# Fitting a nanobody to the helices of a DUF6626 protein

How can a binder cover oily side chains on a helical surface while also satisfying the charged ones beside them? Burying hydrocarbon is favorable, but burying a charge without a partner is costly. This is the problem posed by our target, a DUF6626 family protein from Sphingomonadaceae.

Target sequence: MIVDDIYTFFRAVGATSSHAQFSVQHMGHSRRYYDYLRCSRAQPNVRAVLRLALTLLDMALDSDLTPDQNRRASGLGKRAFAYVIRRCRPNHPSKR

Starting nanobody: EVQLVESGGGLVQAGGSLRLSCVASGIISPGSLQAWYRQPPGNERDWVATIYRKFTEEADSVKGRFTVSRDNAKNTLYLQMNSLEPEDTATYYCWDFLPAIWGQGTLVTVSS

Folding the sequences together gives this model.
Amino acid sequence: MIVDDIYTFFRAVGATSSHAQFSVQHMGHSRRYYDYLRCSRAQPNVRAVLRLALTLLDMALDSDLTPDQNRRASGLGKRAFAYVIRRCRPNHPSKR
Amino acid sequence: EVQLVESGGGLVQAGGSLRLSCVASGIISPGSLQAWYRQPPGNERDWVATIYRKFTEEADSVKGRFTVSRDNAKNTLYLQMNSLEPEDTATYYCWDFLPAIWGQGTLVTVSS
């Protein structure tokens, strides 16, 4: 899952310290949301993935990351955008 | 209140080029998330390209032929379309993701 790869990256760069912090701070959901996604394999909410995508791309531009970390952040950000774009359809209400 | 207005569509021969423009009226943050979609006749809207700050991405079907860009000073989103094919015939829409708004569209017709 893209969200698992993003979580692993955020742990590696110090952007999160726990599943609960990741769920609340970076995904904008309840403390148990990331655990729910891992256990259920449900598709993550589009707005949550959008928040992750923007955070990743902002990190690639604004943070003191190594060149390897910058490439990883950019790649994950683009993958997260692809997820959002495929699920945000014209003429459909945004899904939560 | 933000409105998006597309322009630059028209009839073009296969192999030709067009540049589409999307002008935003109102306040849009520099580096906002914007995209181009297209709706071929009789089909659903398909994603074409996205821009966020300096990051861009184009759909595989148009990669290498289409380029998305933005002029923040003019509040204008562009789509440069090169090596046009009849399959590119569609109404092209710009989209601002936050706030979630659509333009009214501009028709591109590519003749063989």
């Amino acid at each position: 899952m893209i969200v698992d790869d993003i979580y692993t990256f955020f742990r590696a760069v110090g952007a999160t310290s726990s599943h609960a912090q990741f769920s609340v701070q970076h995904m904008g959901h309840s403390r148990r949301y990331y655990d729910y996604l891992r256990c259920s394999r449900a598709q993550p909410n589009v707005r949550a993935v959008l928040r992750l995508a923007l955070t990743l791309l902002d990190m690639a531009l604004d943070s003191d990351l190594t060149p390897d970390q910058n490439r990883r952040a950019s790649g994950l950000g683009k993958r997260a955008f692809a997820y959002v774009i495929r699920r945000c359809r014209p003429n459909h209400p945004s899904k939560r | 209140e933000v409105q998006l207005v597309e322009s630059g569509g028209g009839l073009v021969q296969a192999g030709g080029s067009l540049r589409l423009s999307c002008v935003a009226s109102g306040i849009i943050s520099p580096g906002s998330l914007q995209a181009w979609y297209r709706q071929p006749p009789g089909n659903e809207r398909d994603w074409v390209a996205t821009i966020y700050r300096k990051f861009t991405e184009e759909a595989d079907s148009v990669k290498g032929r289409f380029t998305v860009s933005r002029d923040n000073a003019k509040n204008t989103l562009y789509l440069q379309m090169n090596s046009l094919e009849p399959e590119d015939t569609a109404t092209y829409y710009c989209w601002d993701f936050l706030p979630a708004i659509w333009g009214q569209g501009t028709l591109v017709t590519v003749s063989s």

All structures and verdicts on binding here come from prediction, with nothing measured. Residues are numbered sequentially along each chain, without an antibody numbering scheme. Each step mutates the nanobody and is compared with the parent sequence, the best design so far.

## CDR2 and the neighboring loops

Problem: Binder residues Thr50 and Glu57 only graze target Ile85 and Lys78, respectively. What does T50F/E57M do?

Solution: It ranks better and becomes the parent sequence. The pose shifts and Phe50 packs on target Phe81, while Met57 still only brushes Lys78. Added hydrophobic contact may help, though neither mutation is isolated.

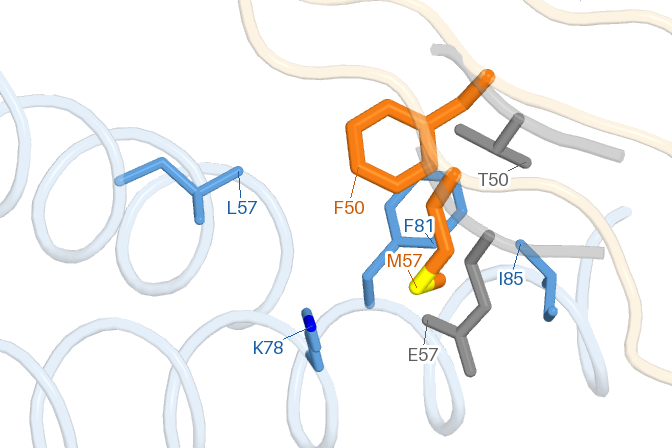
T50F/E57M near target Lys78, Phe81 and Ile85, with old side chains gray, new ones orange and target residues blue. Only one of the repeated predictions is pictured each time, with dashes for its possible hydrogen bonds; the description keeps to bonds found in a majority of the models.

Problem: Ala100 in CDR3 has no steady target contact. Does A100E matter?

Solution: The ranking is essentially unchanged, so the parent sequence stays. In a shifted pose, Glu100 skims target Arg47 and the loop around Pro90. Framework Glu44 and Arg45 engage target Arg89 and His92, without evident benefit.

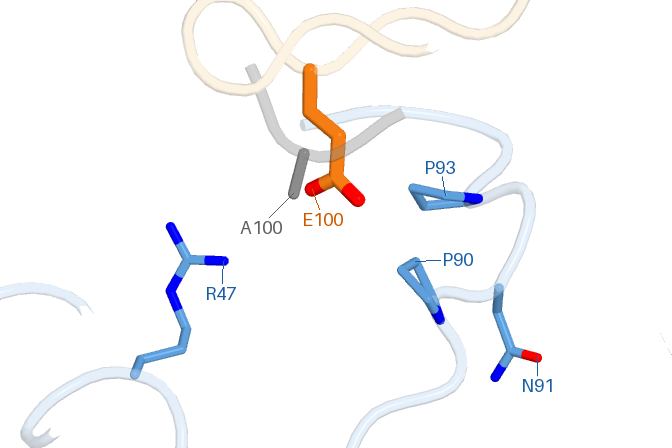
A100E near target Arg47, Pro90, Asn91 and Pro93.

Problem: Binder Leu33 packs on target Phe81, while binder Arg53 bridges to Asp58 and Asp62 and leans on Leu61. How does L33M/R53K fare?

Solution: It ranks worse and is dropped. The pose shifts, both packing contacts persist, and Lys53 pairs only with Asp58. Arginine's broad charged group may span the aspartates better, but Met33 could share the blame.

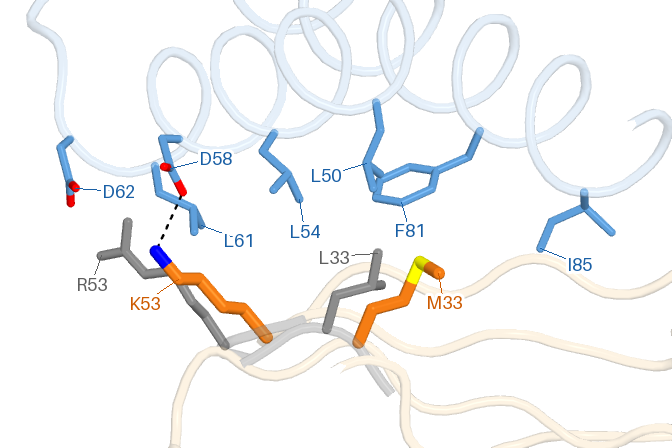
L33M/R53K near target Asp58, Leu61, Asp62 and Phe81.

Problem: Binder Tyr52 packs on target Leu54, Leu57 and Asp58 and hydrogen-bonds to that aspartate. What follows from Y52F?

Solution: A large predicted loss follows, and no reliable pose emerges. Phenylalanine lacks only the hydroxyl, suggesting that the hydrogen bond helps anchor the loop.

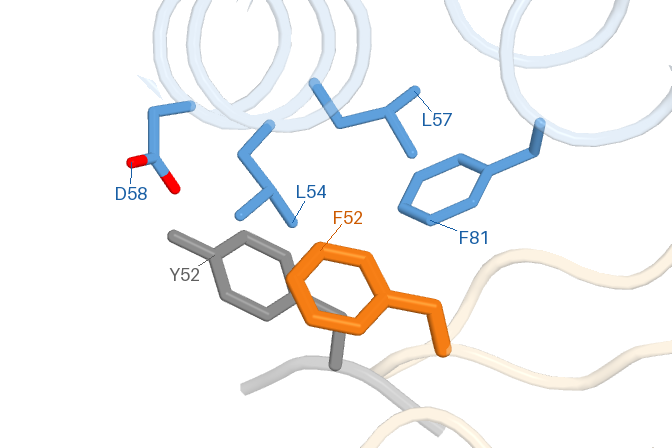
Y52F near target Leu54, Leu57 and Asp58.

Problem: Binder Phe55 rests on target Leu57 and Leu61. What about F55M?

Solution: This ranks worse. Met55 touches the same leucines, and framework Glu44 pairs with target Arg89. A flexible chain probably covers the leucines less well than a flat ring.

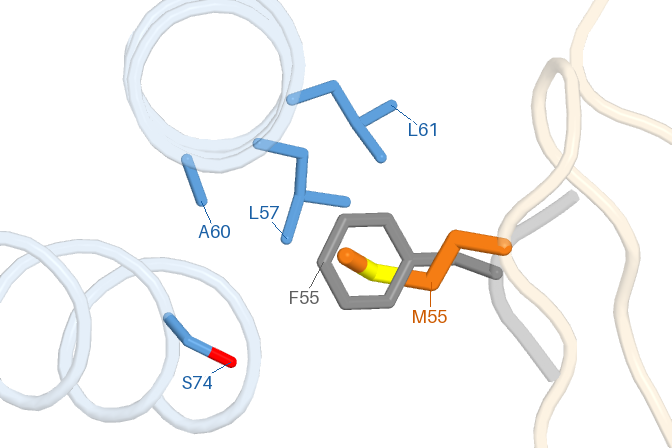
F55M near target Leu57 and Leu61.

Problem: Leu33 in CDR1 lies against target Phe81. What happens with L33A?

Solution: A predicted gain makes this the parent sequence. Ala33 only grazes target Leu54, but binder Leu98 now packs on target Leu50. The smaller side chain may let its neighbors settle.

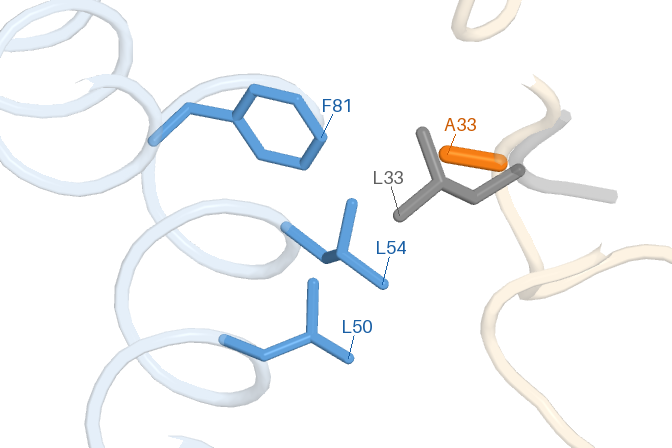
L33A near target Leu50, Leu54 and Phe81.

Problem: Neither Pro99 nor Ala100 of the binder holds a steady contact. How does P99K/A100E compare?

Solution: It ranks better, and both mutations are kept. Glu100 forms a salt bridge with target Arg47, Lys99 finds no steady partner, and binder Leu98 leaves Leu50. Since A100E alone was neutral in an earlier parent sequence, replacing proline may help position the glutamate.

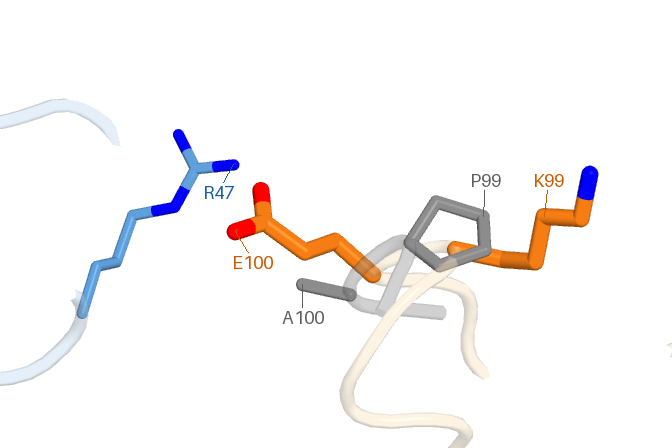
P99K/A100E near target Arg47.

## Around the target's leucines and Phe81

Problem: Binder Tyr52 still covers target Leu54 and Leu57 and bonds to Asp58. What is the effect of Y52G?

Solution: The design ranks far worse and has no dependable pose. Glycine offers neither ring nor hydroxyl, presumably forfeiting both packing and hydrogen bond.

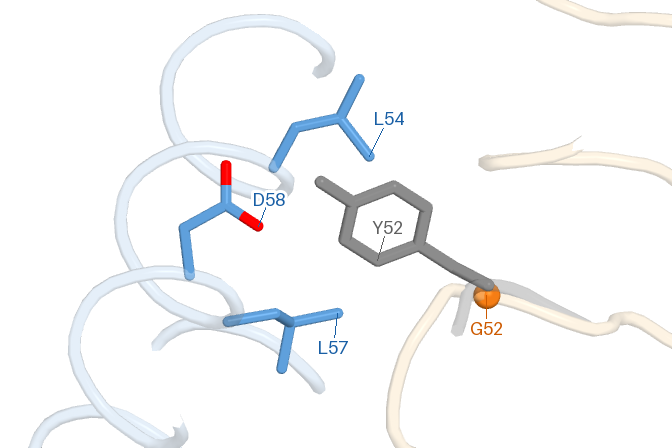
Y52G laid onto the parent sequence's pose, near target Leu54, Leu57 and Asp58.

Problem: Phe97 in CDR3 packs on target Leu50 and Val84. What does F97W bring?

Solution: It brings a predicted gain and is carried forward. Trp97 keeps those contacts and reaches Phe81 and Cys88, so its larger ring seems to fill this hydrophobic patch better. Binder Ala33 and Met57 also settle on target Leu54 and Phe81, respectively.

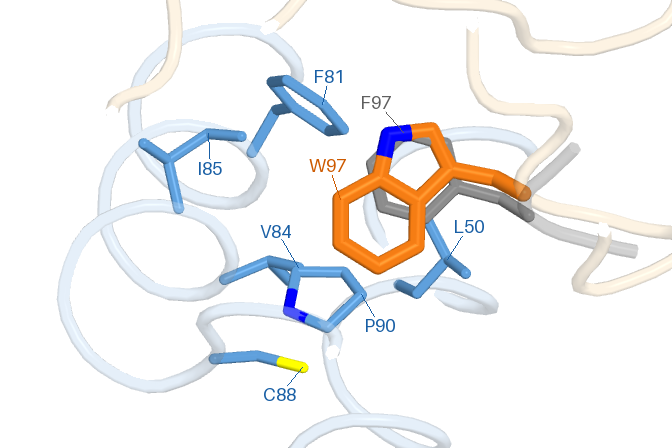
F97W near target Leu50, Phe81, Val84 and Cys88.

Problem: Binder Phe50 touches target Phe81, and binder Tyr52 sits on the leucines and Asp58. Where does F50I/Y52K rank?

Solution: It ranks far worse. Ile50 keeps Phe81, and Lys52 packs on Leu54 and Leu57 while forming a salt bridge with Asp58. However, binder Arg53 loses Asp62 and binder Phe55 loses Leu61. The loop may sit less well, through either mutation.

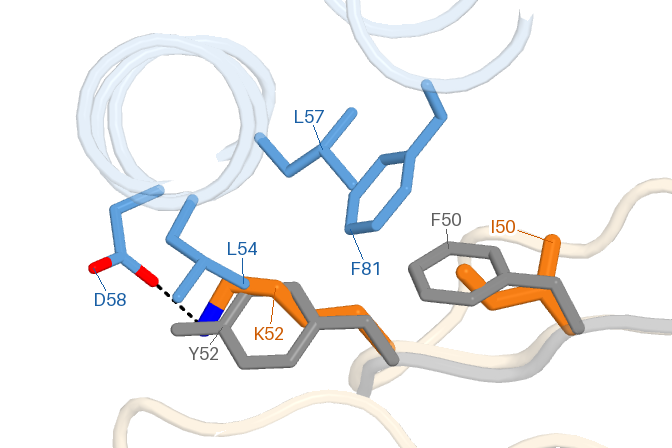
F50I/Y52K near target Leu54, Leu57, Asp58 and Phe81.

Problem: Binder Gly31 has no steady contact, and binder Phe50 packs on target Phe81. What comes of G31K/F50T?

Solution: The pair ranks better and is adopted. Lys31 bridges to target Asp62, and the restored Thr50 packs on Phe81. Binder Met57, Trp97 and Leu98 add contacts with Ala82, Ile85 and Leu54, respectively. Charge pairing, reduced crowding or both could be responsible.

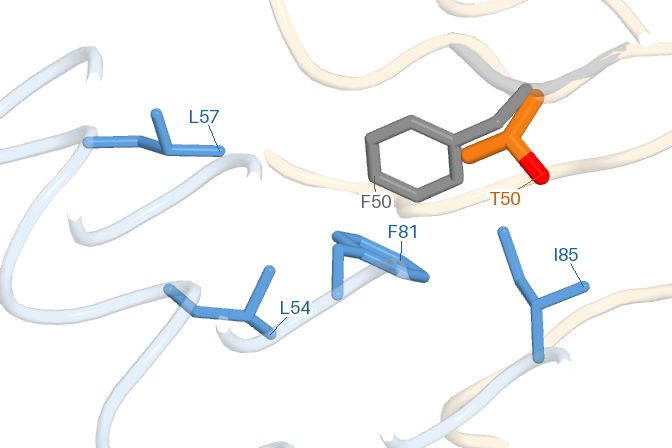
F50T near target Phe81 and Ile85.

Problem: Beside Tyr52 and its bond to target Asp58, binder Phe55 covers Leu57, Leu61 and Ser74. How does Y52L/F55W do?

Solution: The predicted loss is large. Leu52 retains the leucine contacts but cannot bond to Asp58. Trp55 trades Leu61 for Ala60 and Lys78, and binder Lys31 loses Asp62. The missing hydrogen bond is a likely cause, leaving tryptophan's own effect uncertain.

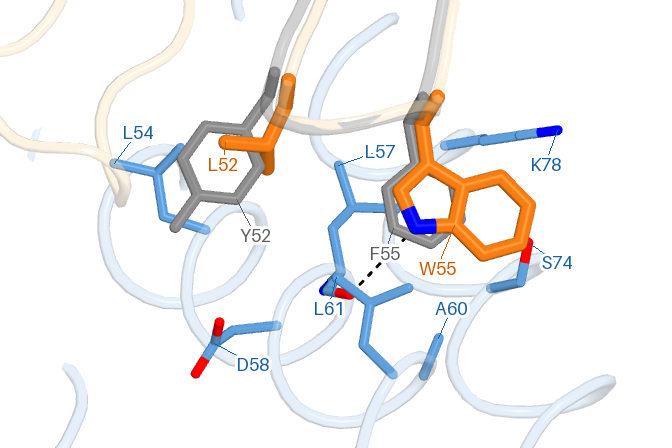
Y52L/F55W near target Leu54, Leu57, Asp58, Leu61 and Lys78.

Problem: Binder Trp95 packed on target Cys88 at the start but now has no steady contact. What does W95V change?

Solution: The variant ranks far worse. Val95 also has no steady contact, while binder Trp97 loses Phe81 and binder Phe55 loses Ser74. Trp95 may support the binding surface from within the nanobody.

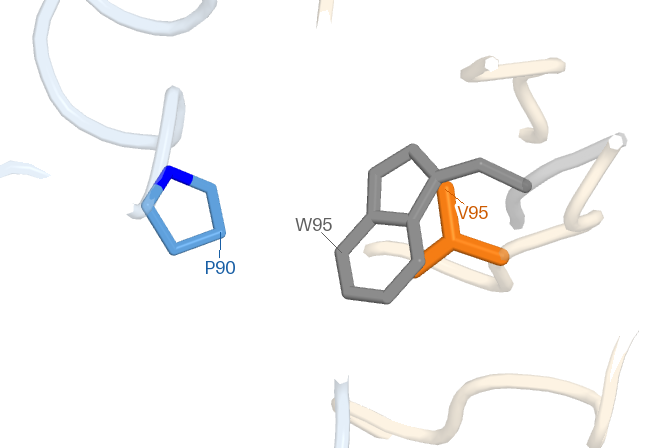
W95V near target Pro90.

Problem: Binder Thr50 packs on target Phe81. What is the result of T50I?

Solution: The result is a large predicted loss. Ile50 still meets Phe81, but binder Lys31, Phe55 and Met57 lose Asp62, Ser74 and Ala82, respectively. Local contacts do not explain this, and size alone cannot, since phenylalanine served in earlier parent sequences.

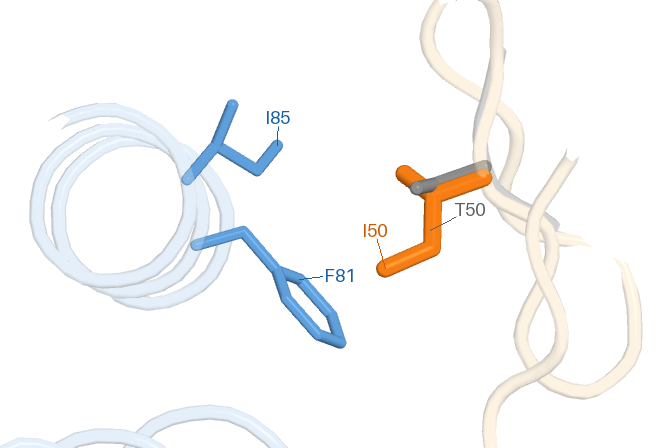
T50I near target Phe81 and Ile85.

## The acidic patch and nearby Leu54

Problem: Binder Tyr52 bonds to target Asp58, and binder Arg53 pairs with Asp58 and Asp62. How does Y52N/R53E turn out?

Solution: It ranks far worse, with no trustworthy pose. Asparagine lacks tyrosine's reach, and glutamate would face like charges, so both plausibly contribute.

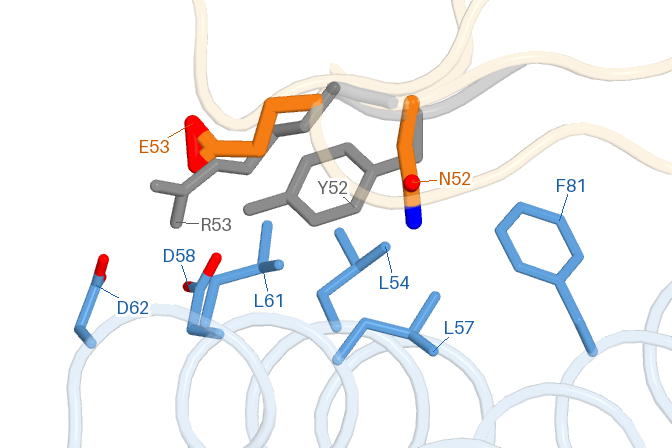
Y52N/R53E laid onto the parent sequence's pose, near target Leu54, Asp58, Leu61 and Asp62.

Problem: Binder Tyr52 and Phe55 together cover target Leu54, Leu57 and Leu61. What does Y52K/F55G produce?

Solution: It produces a large predicted loss and no credible pose. Removing both rings probably leaves too little to cover the leucines.

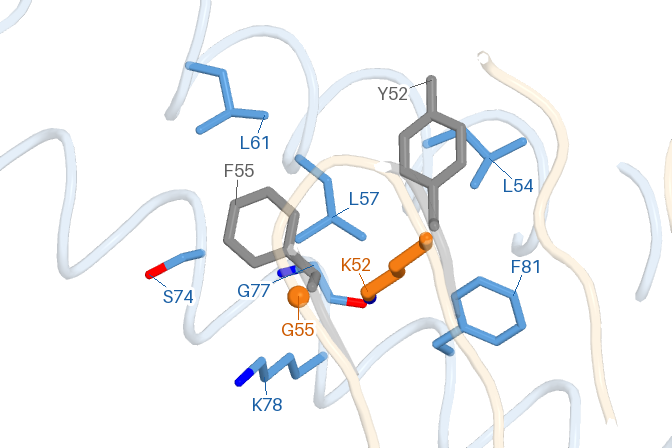
Y52K/F55G laid onto the parent sequence's pose, near target Leu54, Leu57 and Leu61.

Problem: Leu98 in CDR3 packs on target Leu54. How is L98P received?

Solution: It ranks worse. Pro98 only brushes target Arg47 and Leu50, and binder Lys31 moves from Asp62 to Asp58 and Leu54. Proline's short reach and constrained backbone may both matter.

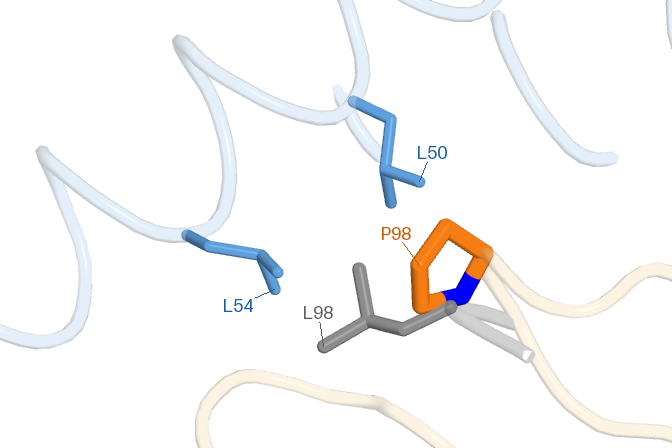
L98P near target Leu50 and Leu54.

Problem: Binder Arg53 engages target Asp58, Asp62 and Leu61, while binder Leu98 touches Leu54. What about R53S/L98F?

Solution: This ranks far worse. Phe98 keeps Leu54, but Ser53 merely grazes Leu61, and binder Lys31 also loses Asp62. The vanished salt bridges are the likelier cause, although the mutations are not separated.

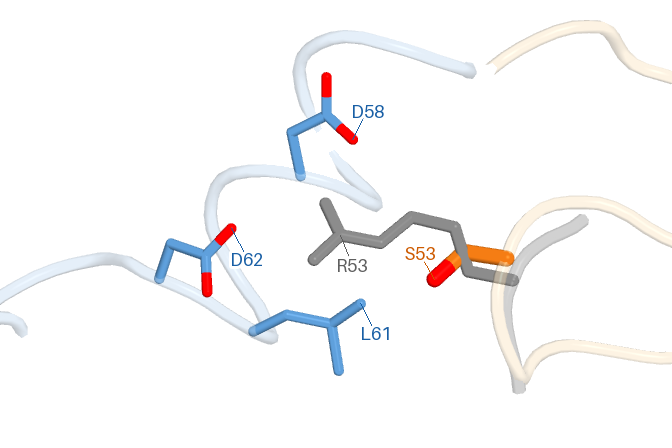
R53S near target Asp58, Leu61 and Asp62.

## The whole interface

The best design is the parent sequence formed by G31K/F50T. It carries G31K/L33A/E57M/F97W/P99K/A100E relative to the start, ranks far better than that design, and has a confidently predicted interface.

Final nanobody: EVQLVESGGGLVQAGGSLRLSCVASGIISPKSAQAWYRQPPGNERDWVATIYRKFTMEADSVKGRFTVSRDNAKNTLYLQMNSLEPEDTATYYCWDWLKEIWGQGTLVTVSS

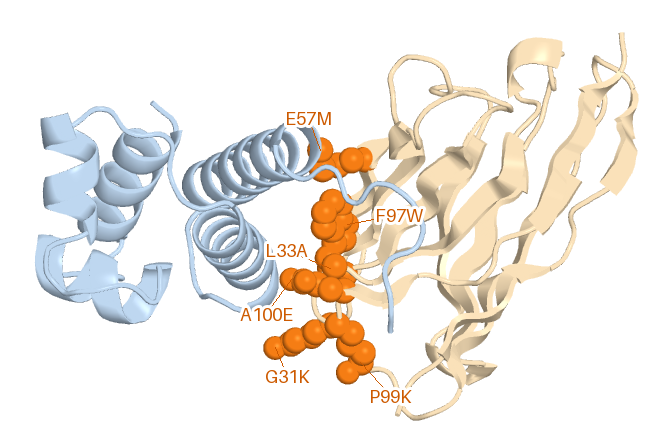
The final complex, with the target pale blue, the binder pale orange and side chains that differ from the start as orange spheres.

The predictions favor a CDR2 that matches the target's mixture of leucines and aspartates. Binder Tyr52 supplies a ring for Leu54 and Leu57 and a hydrogen bond to Asp58, while Phe55 covers Leu57 and Leu61. Positive side chains suit the acidic patch, with Arg53 spanning Asp58 and Asp62 and Lys31 joining at Asp62.

Around target Phe81, the favored arrangement is a large aromatic at binder position 97, a small residue at 33, and Thr50 and Met57 alongside. Binder Leu98 covers Leu54, Glu100 pairs with Arg47, and framework residues meet Ile85, Pro90 and His92.

The predictions argue against replacing binder Tyr52, even with phenylalanine, and against methionine at 55, isoleucine at 50 or proline at 98. Every variant lacking Arg53 also ranks worse, though always with another mutation present. They also favor keeping Trp95, despite its lack of steady contact with the target.